The target is a bacterial FeS cluster biogenesis domain-containing protein.

Target sequence: MHIQFTDEAGKLLDGLMADSGRSVLRLEYDTDDCGCGVHGVPLMRLDDKTDPADMHVESDRYTVVMNGEQSLFFRKNMTVEVFKGAFRLKSDEGILNPVISVKQVKEKAEVL

Starting binder sequence: SKKRQLKEFKEFLASYPLDDKSEEAIEDLKEDIRWLIRVFGLKGGEIQLSDNKVLKLEREGLNVTVRIIDKKDGKEKTVTLTLPKNQ

Structure prediction before any mutation:
Amino acid sequence: MHIQFTDEAGKLLDGLMADSGRSVLRLEYDTDDCGCGVHGVPLMRLDDKTDPADMHVESDRYTVVMNGEQSLFFRKNMTVEVFKGAFRLKSDEGILNPVISVKQVKEKAEVL
Amino acid sequence: SKKRQLKEFKEFLASYPLDDKSEEAIEDLKEDIRWLIRVFGLKGGEIQLSDNKVLKLEREGLNVTVRIIDKKDGKEKTVTLTLPKNQ
Repeated sequence: MHIQFTDEAGKLLDGLMADSGRSVLRLEYDTDDCGCGVHGVPLMRLDDKTDPADMHVESDRYTVVMNGEQSLFFRKNMTVEVFKGAFRLKSDEGILNPVISVKQVKEKAEVL
Repeated sequence: SKKRQLKEFKEFLASYPLDDKSEEAIEDLKEDIRWLIRVFGLKGGEIQLSDNKVLKLEREGLNVTVRIIDKKDGKEKTVTLTLPKNQ
């Protein structure tokens, strides 16, 4: 599984990482508010560390991790782009999420 | 959350330039609409994007017609797309 970043996405992410002191990207599949449980929302979020159970996604630019049980909701080859100041997560089989806001990327996971 | 994602997606569509006729922008819009239908299960109807913009979706089998209308000046964008059979 491989994820790449456009130059614009890298510049924006570099800035967000520098501002927050977090340098790990976490791919998440958000099933909150999903009435059917079948279709969630692929997301990308900054994190300050990895966990031993994390699955690593190959990248030439960042440490990218995810829950390996969610890997089927992502694709073998992915690209992160910028469009109108937000991120787009695309794959070789279609768009995974057309708009991931900077605000959402910067939010920490909820403590429950 | 899907509720927040839908709100952000509506705001994104409301910013879409109705007079951009490039094939790339049109294809991006079509893919964005396919994503909306797949993730939120829309069958048709009307979605208020902002105070002044509305999206109207009509579906006939796998064929979808989408109209984005600016109520202030009456400008609109119409695209047609075909859904994959698994939607």

All structures and binding effects here are model predictions, and experiments might show otherwise.

Trial 1 makes Q5E and R38K in the starting binder, the first reference. Binder Gln5 lies against target Val41 and hydrogen-bonds to Asn97 and the Val99 backbone, while binder Arg38 bonds to the target's Ile95 backbone. Due to these changes, the predicted interaction is undermined, and both are discarded. The complex cannot be modelled reliably. Glutamate lacks glutamine's hydrogen-bond donor and lysine is shorter than arginine, so either could be responsible.

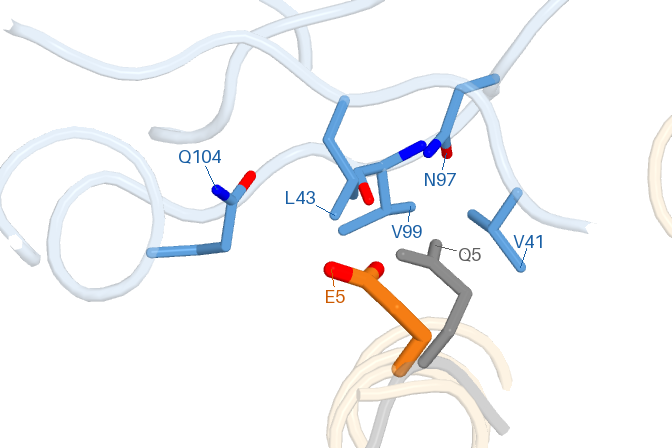
Q5E near target Val41, Asn97 and Val99, with the old side chain gray, the new one orange and target residues blue. In every panel, a dashed line is a polar contact in that particular model; the text goes by what most predictions agree on, which may be fewer bonds.

Trial 2 makes R4E and D28M. Binder Arg4 forms a salt bridge with target Glu107 but sits near Arg45, and binder Asp28 only grazes target Arg88 and Lys90. For this pair, predicted binding is higher, and the variant becomes the reference. Met28 settles against target Phe83 and Arg88, while Glu4 faces the like charge of Glu107. The added nonpolar contact is the likelier benefit.

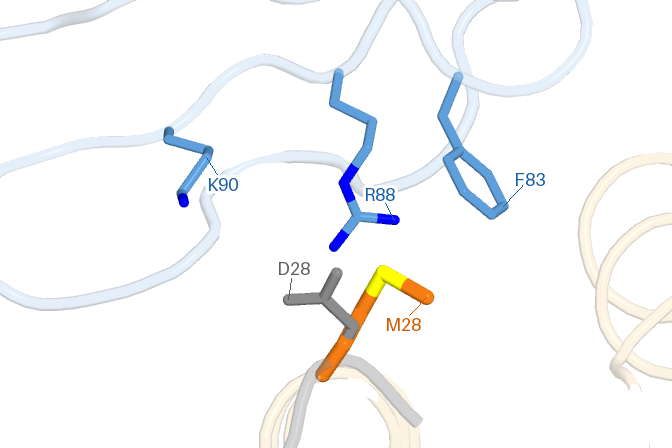
D28M beside target Phe83, Arg88 and Lys90.

Trial 3 makes F12H and D32R. Binder Phe12 rests on target Phe83 and Val99, and binder Asp32 pairs with target Arg88 and touches Pro98. The result: a far worse predicted binder, which is set aside. No dependable pose emerges. Arg32 would turn a salt bridge into repulsion, though His12 may contribute.

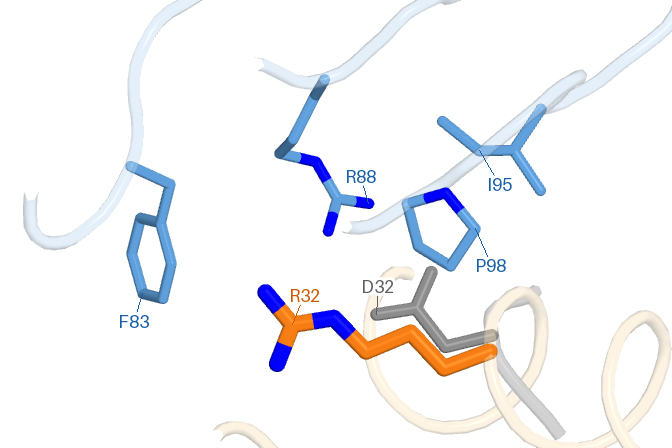
D32R laid onto the reference pose, with target Phe83, Arg88, Ile95 and Pro98.

Trial 4 makes E4Q and M28L, where binder Glu4 is near target Glu107 and Met28 meets target Phe83 and Arg88. With these changes, predicted affinity falls, and the reference stands. Gln4 has no lasting contact and Leu28 keeps methionine's partners, so the contacts leave the loss unexplained.

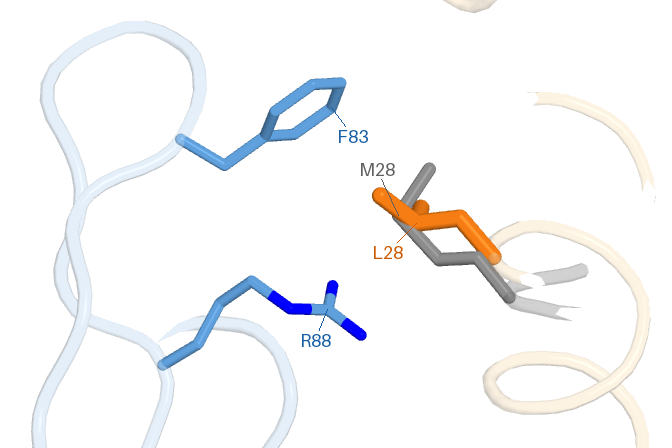
M28L beside target Phe83 and Arg88.

Trial 5 makes E8D and K10A. Binder Glu8 brushes target Val99 and Ser101, and Lys10 has no persistent partner. This variant is a keeper, predicted to bind better, and becomes the reference. Asp8 hydrogen-bonds to target Ser101, perhaps because the shorter acid fits the gap. Ala10 makes no steady contact but could stabilize the binder's first helix.

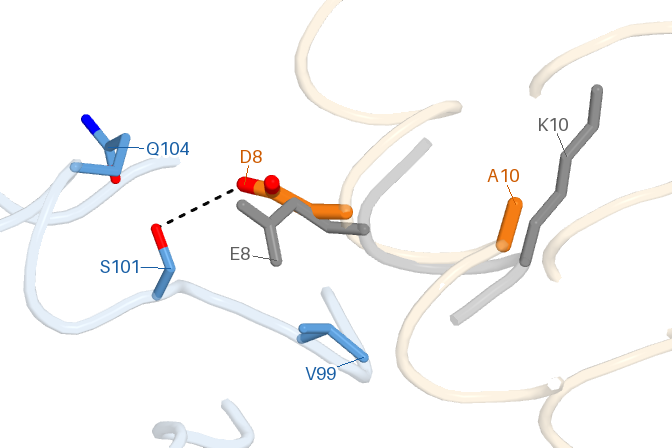
E8D and K10A, with target Val99, Ser101 and Gln104.

Trial 6 makes M28D alone, at the binder's contact with target Phe83 and Arg88. It yields a looser predicted binder and is not kept. Asp28 engages neither residue steadily, which suggests that nonpolar reach serves better here than a negative charge, even beside an arginine.

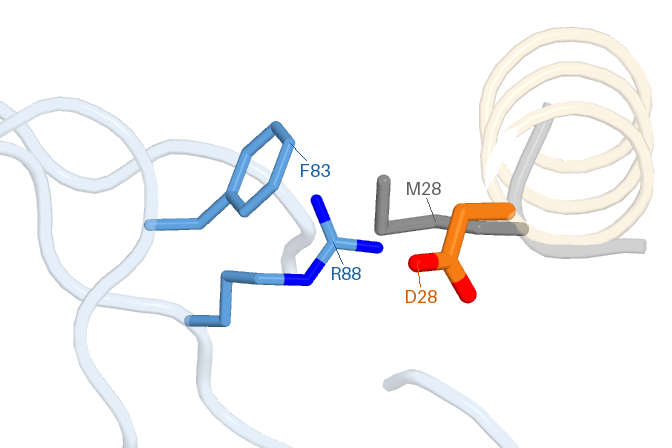
M28D beside target Phe83 and Arg88.

Trial 7 makes E31P in the binder's second helix, where Glu31 leans on target Ile95 and hydrogen-bonds to its backbone. Due to E31P, the predicted interaction is severely undermined, and the reference stays. The pose becomes uncertain. Proline cannot supply that bond and probably distorts the helix.

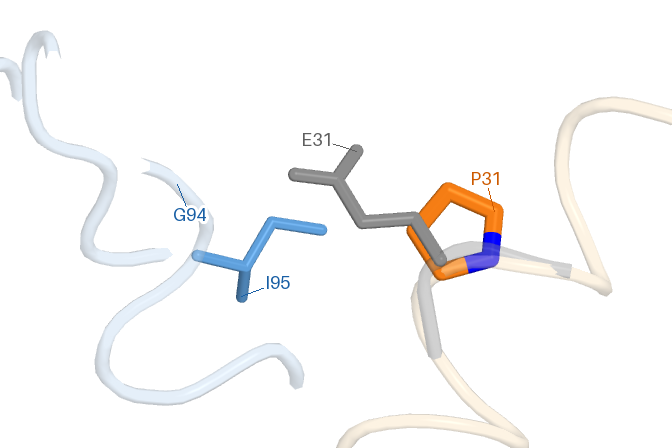
E31P beside target Gly94 and Ile95.

Trial 8 makes F12Q and V39A. Binder Phe12 covers target Phe83 and Val99, while Val39 skims target His39, Gly40 and Val41. For this pair, computed binding is higher, giving a new reference. Gln12 keeps the Val99 contact and adds a hydrogen bond to the Phe83 backbone, and Ala39 remains peripheral. The bond plausibly helps, although neither change is tested alone.

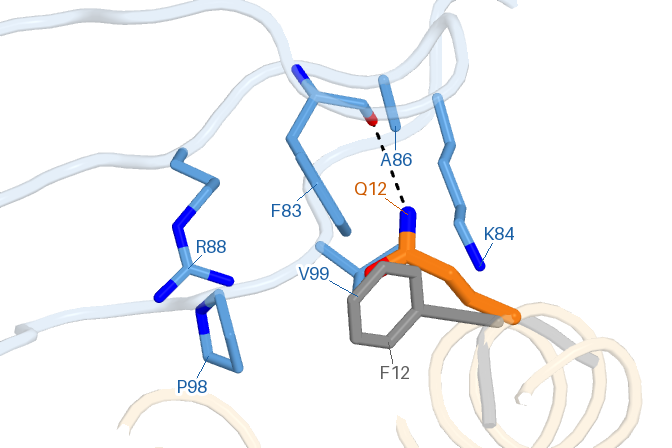
F12Q among target Phe83, Lys84, Arg88, Pro98 and Val99.

Trial 9 makes D32W and A39S. Binder Asp32 holds the salt bridge to target Arg88, and Ala39 lightly meets the target around Gly40. The result: a much worse predicted binder, and neither change is kept. Trp32 lies against target Phe83 and Pro98, and Ser39 bonds to the Gly40 backbone. These gains apparently cannot offset losing the salt bridge, binder Met28's contact with Arg88 and binder Glu31's bond to Ile95.

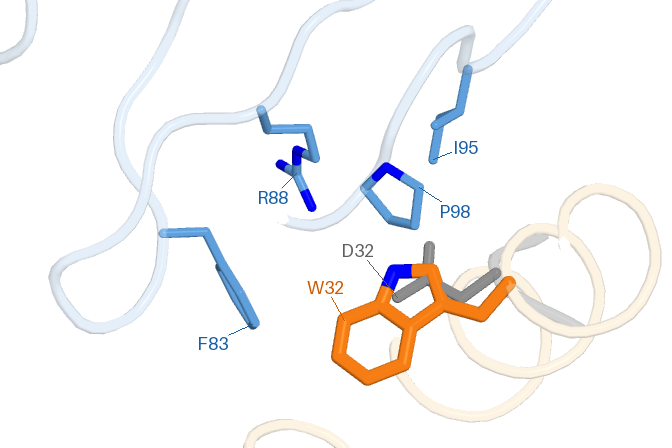
D32W among target Phe83, Arg88, Ile95 and Pro98.

Trial 10 makes Q12W and W35V. Binder Gln12 bonds to the target's Phe83 backbone, while binder Trp35 spans target Val41 and Ile95 through Pro98 and bonds to the Leu96 backbone. With these changes, predicted affinity falls, and the reference holds. Trp12 touches target Phe83, Lys84 and Val99, but Val35 reaches only Ile95 and Pro98. Both backbone bonds vanish, and valine is probably too small for this broad surface.

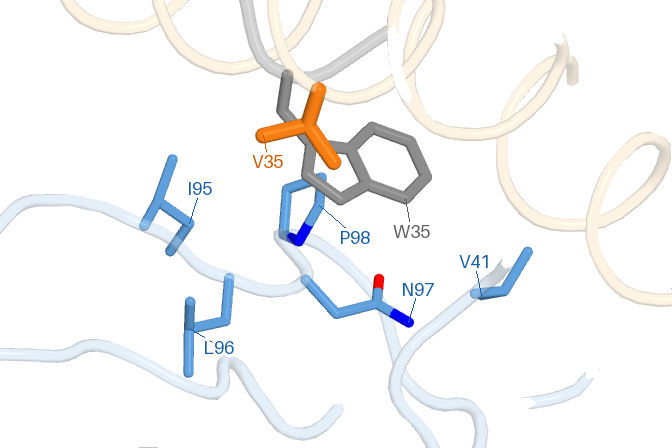
W35V among target Val41, Ile95, Leu96, Asn97 and Pro98.

Trial 11 makes Q12Y alone, replacing the binder glutamine that touches target Val99 and bonds to the Phe83 backbone. This variant is predicted to bind worse and is dropped. Tyr12 contacts both residues and hydrogen-bonds to target Arg88, but the Phe83 backbone bond goes, as does binder Arg38's bond to Ile95. A slim amide seems to suit this site better than a ring.

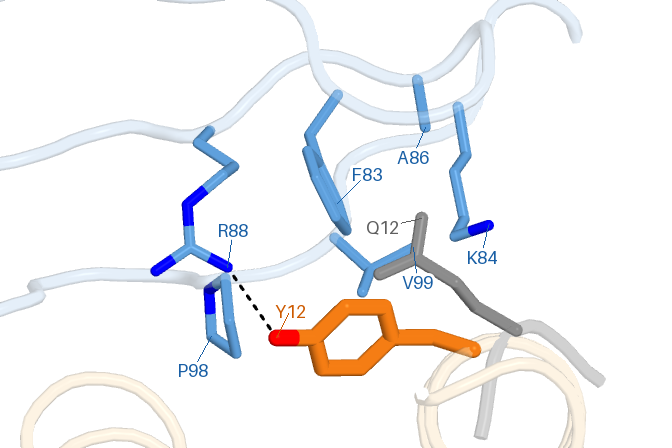
Q12Y among target Phe83, Lys84, Arg88, Pro98 and Val99.

Trial 12 makes E31W and F40Y. Binder Glu31 bonds to the target's Ile95 backbone, and binder Phe40 touches target Val41. The pair yields a far looser predicted binder and is discarded. Trp31 still meets Ile95 but without the bond, and Tyr40 loses steady contact. Either loss could matter.

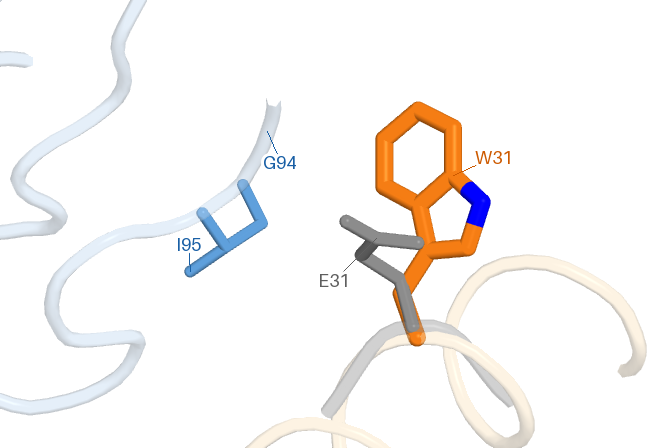
E31W beside target Gly94 and Ile95.

Trial 13 makes Q12R and S15D. Binder Gln12 bonds to the target's Phe83 backbone, and Ser15 grazes target Lys84. Due to these changes, the modelled interaction is weakened, and the reference stays. Arg12 bonds to the Lys84 backbone instead, and Asp15 forms no salt bridge. Placing a positive charge beside that lysine may be costly.

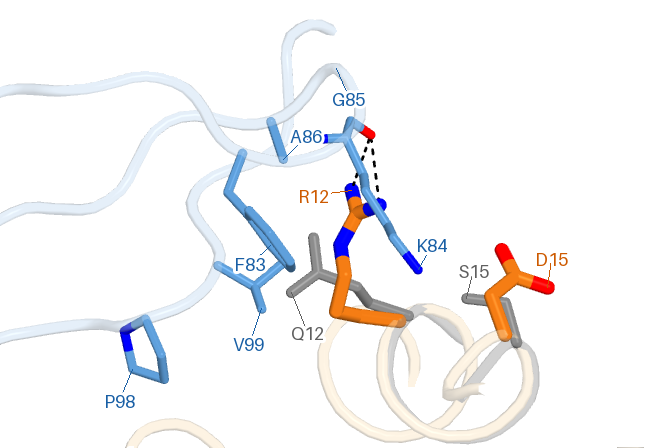
Q12R and S15D, with target Phe83, Lys84 and Val99.

Trial 14 makes E31Q and F40L, at the binder's contacts with target Ile95 and Val41 respectively. For this pair, predicted binding is far lower, and neither is kept. Both new side chains make only glancing contact, and the Ile95 backbone loses its bonds to binder positions 31 and 38. Glutamate's charge may matter, since it makes a stronger hydrogen-bond acceptor, but Leu40 could share the blame.

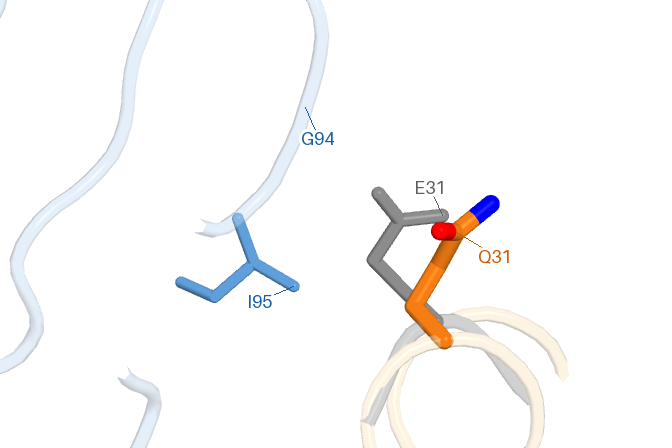
E31Q beside target Gly94 and Ile95.

Trial 15 makes Y16M in a binder loop, where Tyr16 just reaches target Lys84. The result: a better predicted binder, and the new reference. Met16 is equally marginal, but binder Ser15 now hydrogen-bonds to Lys84. The benefit may be indirect, with the slimmer side chain letting its neighbour settle.

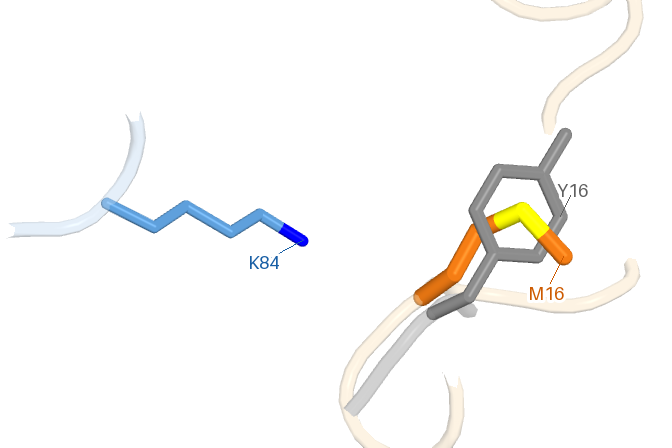
Y16M near target Lys84.

Trial 16 makes W35R and G41A. Binder Trp35 covers target Val41, Ile95, Asn97 and Pro98, and binder Gly41 bonds through its backbone to target His39. With these changes, predicted affinity falls sharply, and the reference stands. No trustworthy pose is found. Arginine likely suits this largely nonpolar patch poorly, and alanine may strain the loop.

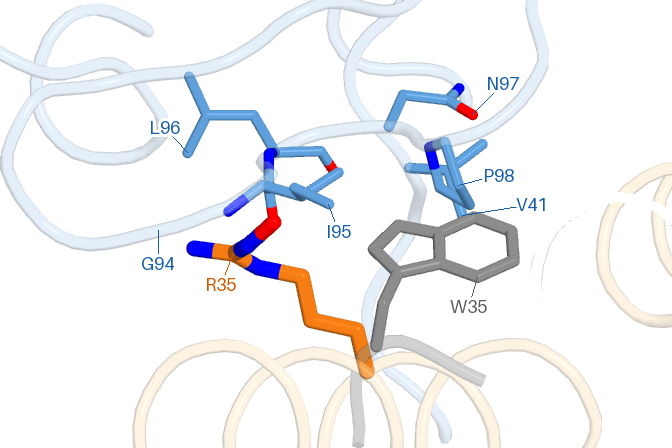
W35R among target Val41, Ile95, Leu96, Asn97 and Pro98.

Trial 17 makes M28D and A39V, restoring starting residues. Binder Met28 rests on target Phe83 and Arg88, and Ala39 skims the target around Gly40. This variant is predicted to bind far worse and is dropped. Asp28 scarcely reaches Phe83, Val39 stays peripheral, and binder Glu31 loses its Ile95 bond. The loss exceeds that from M28D alone, hinting that valine also hurts, though the reference has since changed.

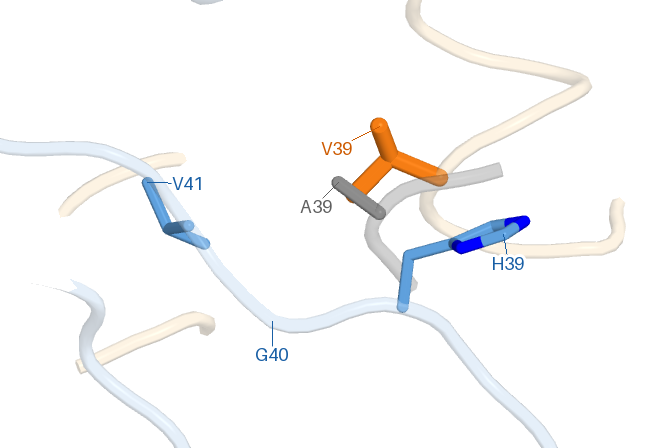
A39V near target His39, Gly40 and Val41.

Trial 18 makes E31P and D32E, where binder Glu31 bonds to target Ile95 and Asp32 pairs with target Arg88. The pair yields a much looser predicted binder and is not kept. Glu32 preserves the salt bridge, but Pro31 loses the backbone bond and binder Trp35 slips off Ile95. Proline is the likely cause, given its effect alone.

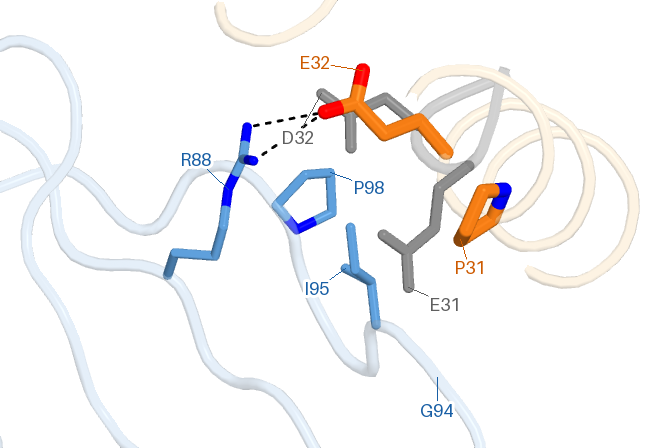
D32E and E31P, with target Arg88, Gly94, Ile95 and Pro98.

The best design comes from trial 15 and carries R4E, E8D, K10A, F12Q, Y16M, D28M and V39A. It is predicted to bind far better than the start, with a confidently modelled interface.

Final binder sequence: SKKEQLKDFAEQLASMPLDDKSEEAIEMLKEDIRWLIRAFGLKGGEIQLSDNKVLKLEREGLNVTVRIIDKKDGKEKTVTLTLPKNQ

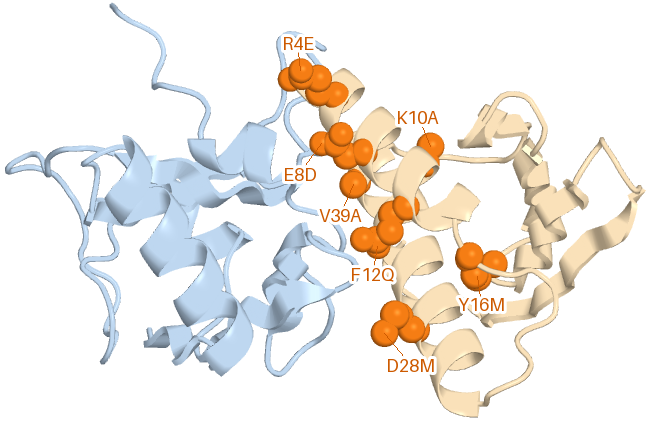
The final complex, with the target pale blue, the binder pale orange and side chains that differ from the start as orange spheres.

The predictions favor a binder that combines nonpolar cover with hydrogen bonds to the target's exposed backbone. On the binder's second helix, that means methionine at 28 against target Phe83 and Arg88, glutamate at 31 and arginine at 38 for the Ile95 backbone, aspartate at 32 for Arg88, and tryptophan at 35 across Val41 and the Ile95 to Pro98 loop. On the first helix, they favor Gln5 for target Val41 and Asn97, Asp8 for Ser101, Gln12 for the Phe83 backbone and Ser15 for Lys84, with methionine following at 16.

They disfavor proline at binder position 31, aspartate at 28 and tyrosine at 12. On the weaker evidence of paired changes, they also argue against removing the acid at 31 or 32, replacing Trp35 with a small or charged residue, putting arginine at 12 and disturbing Phe40.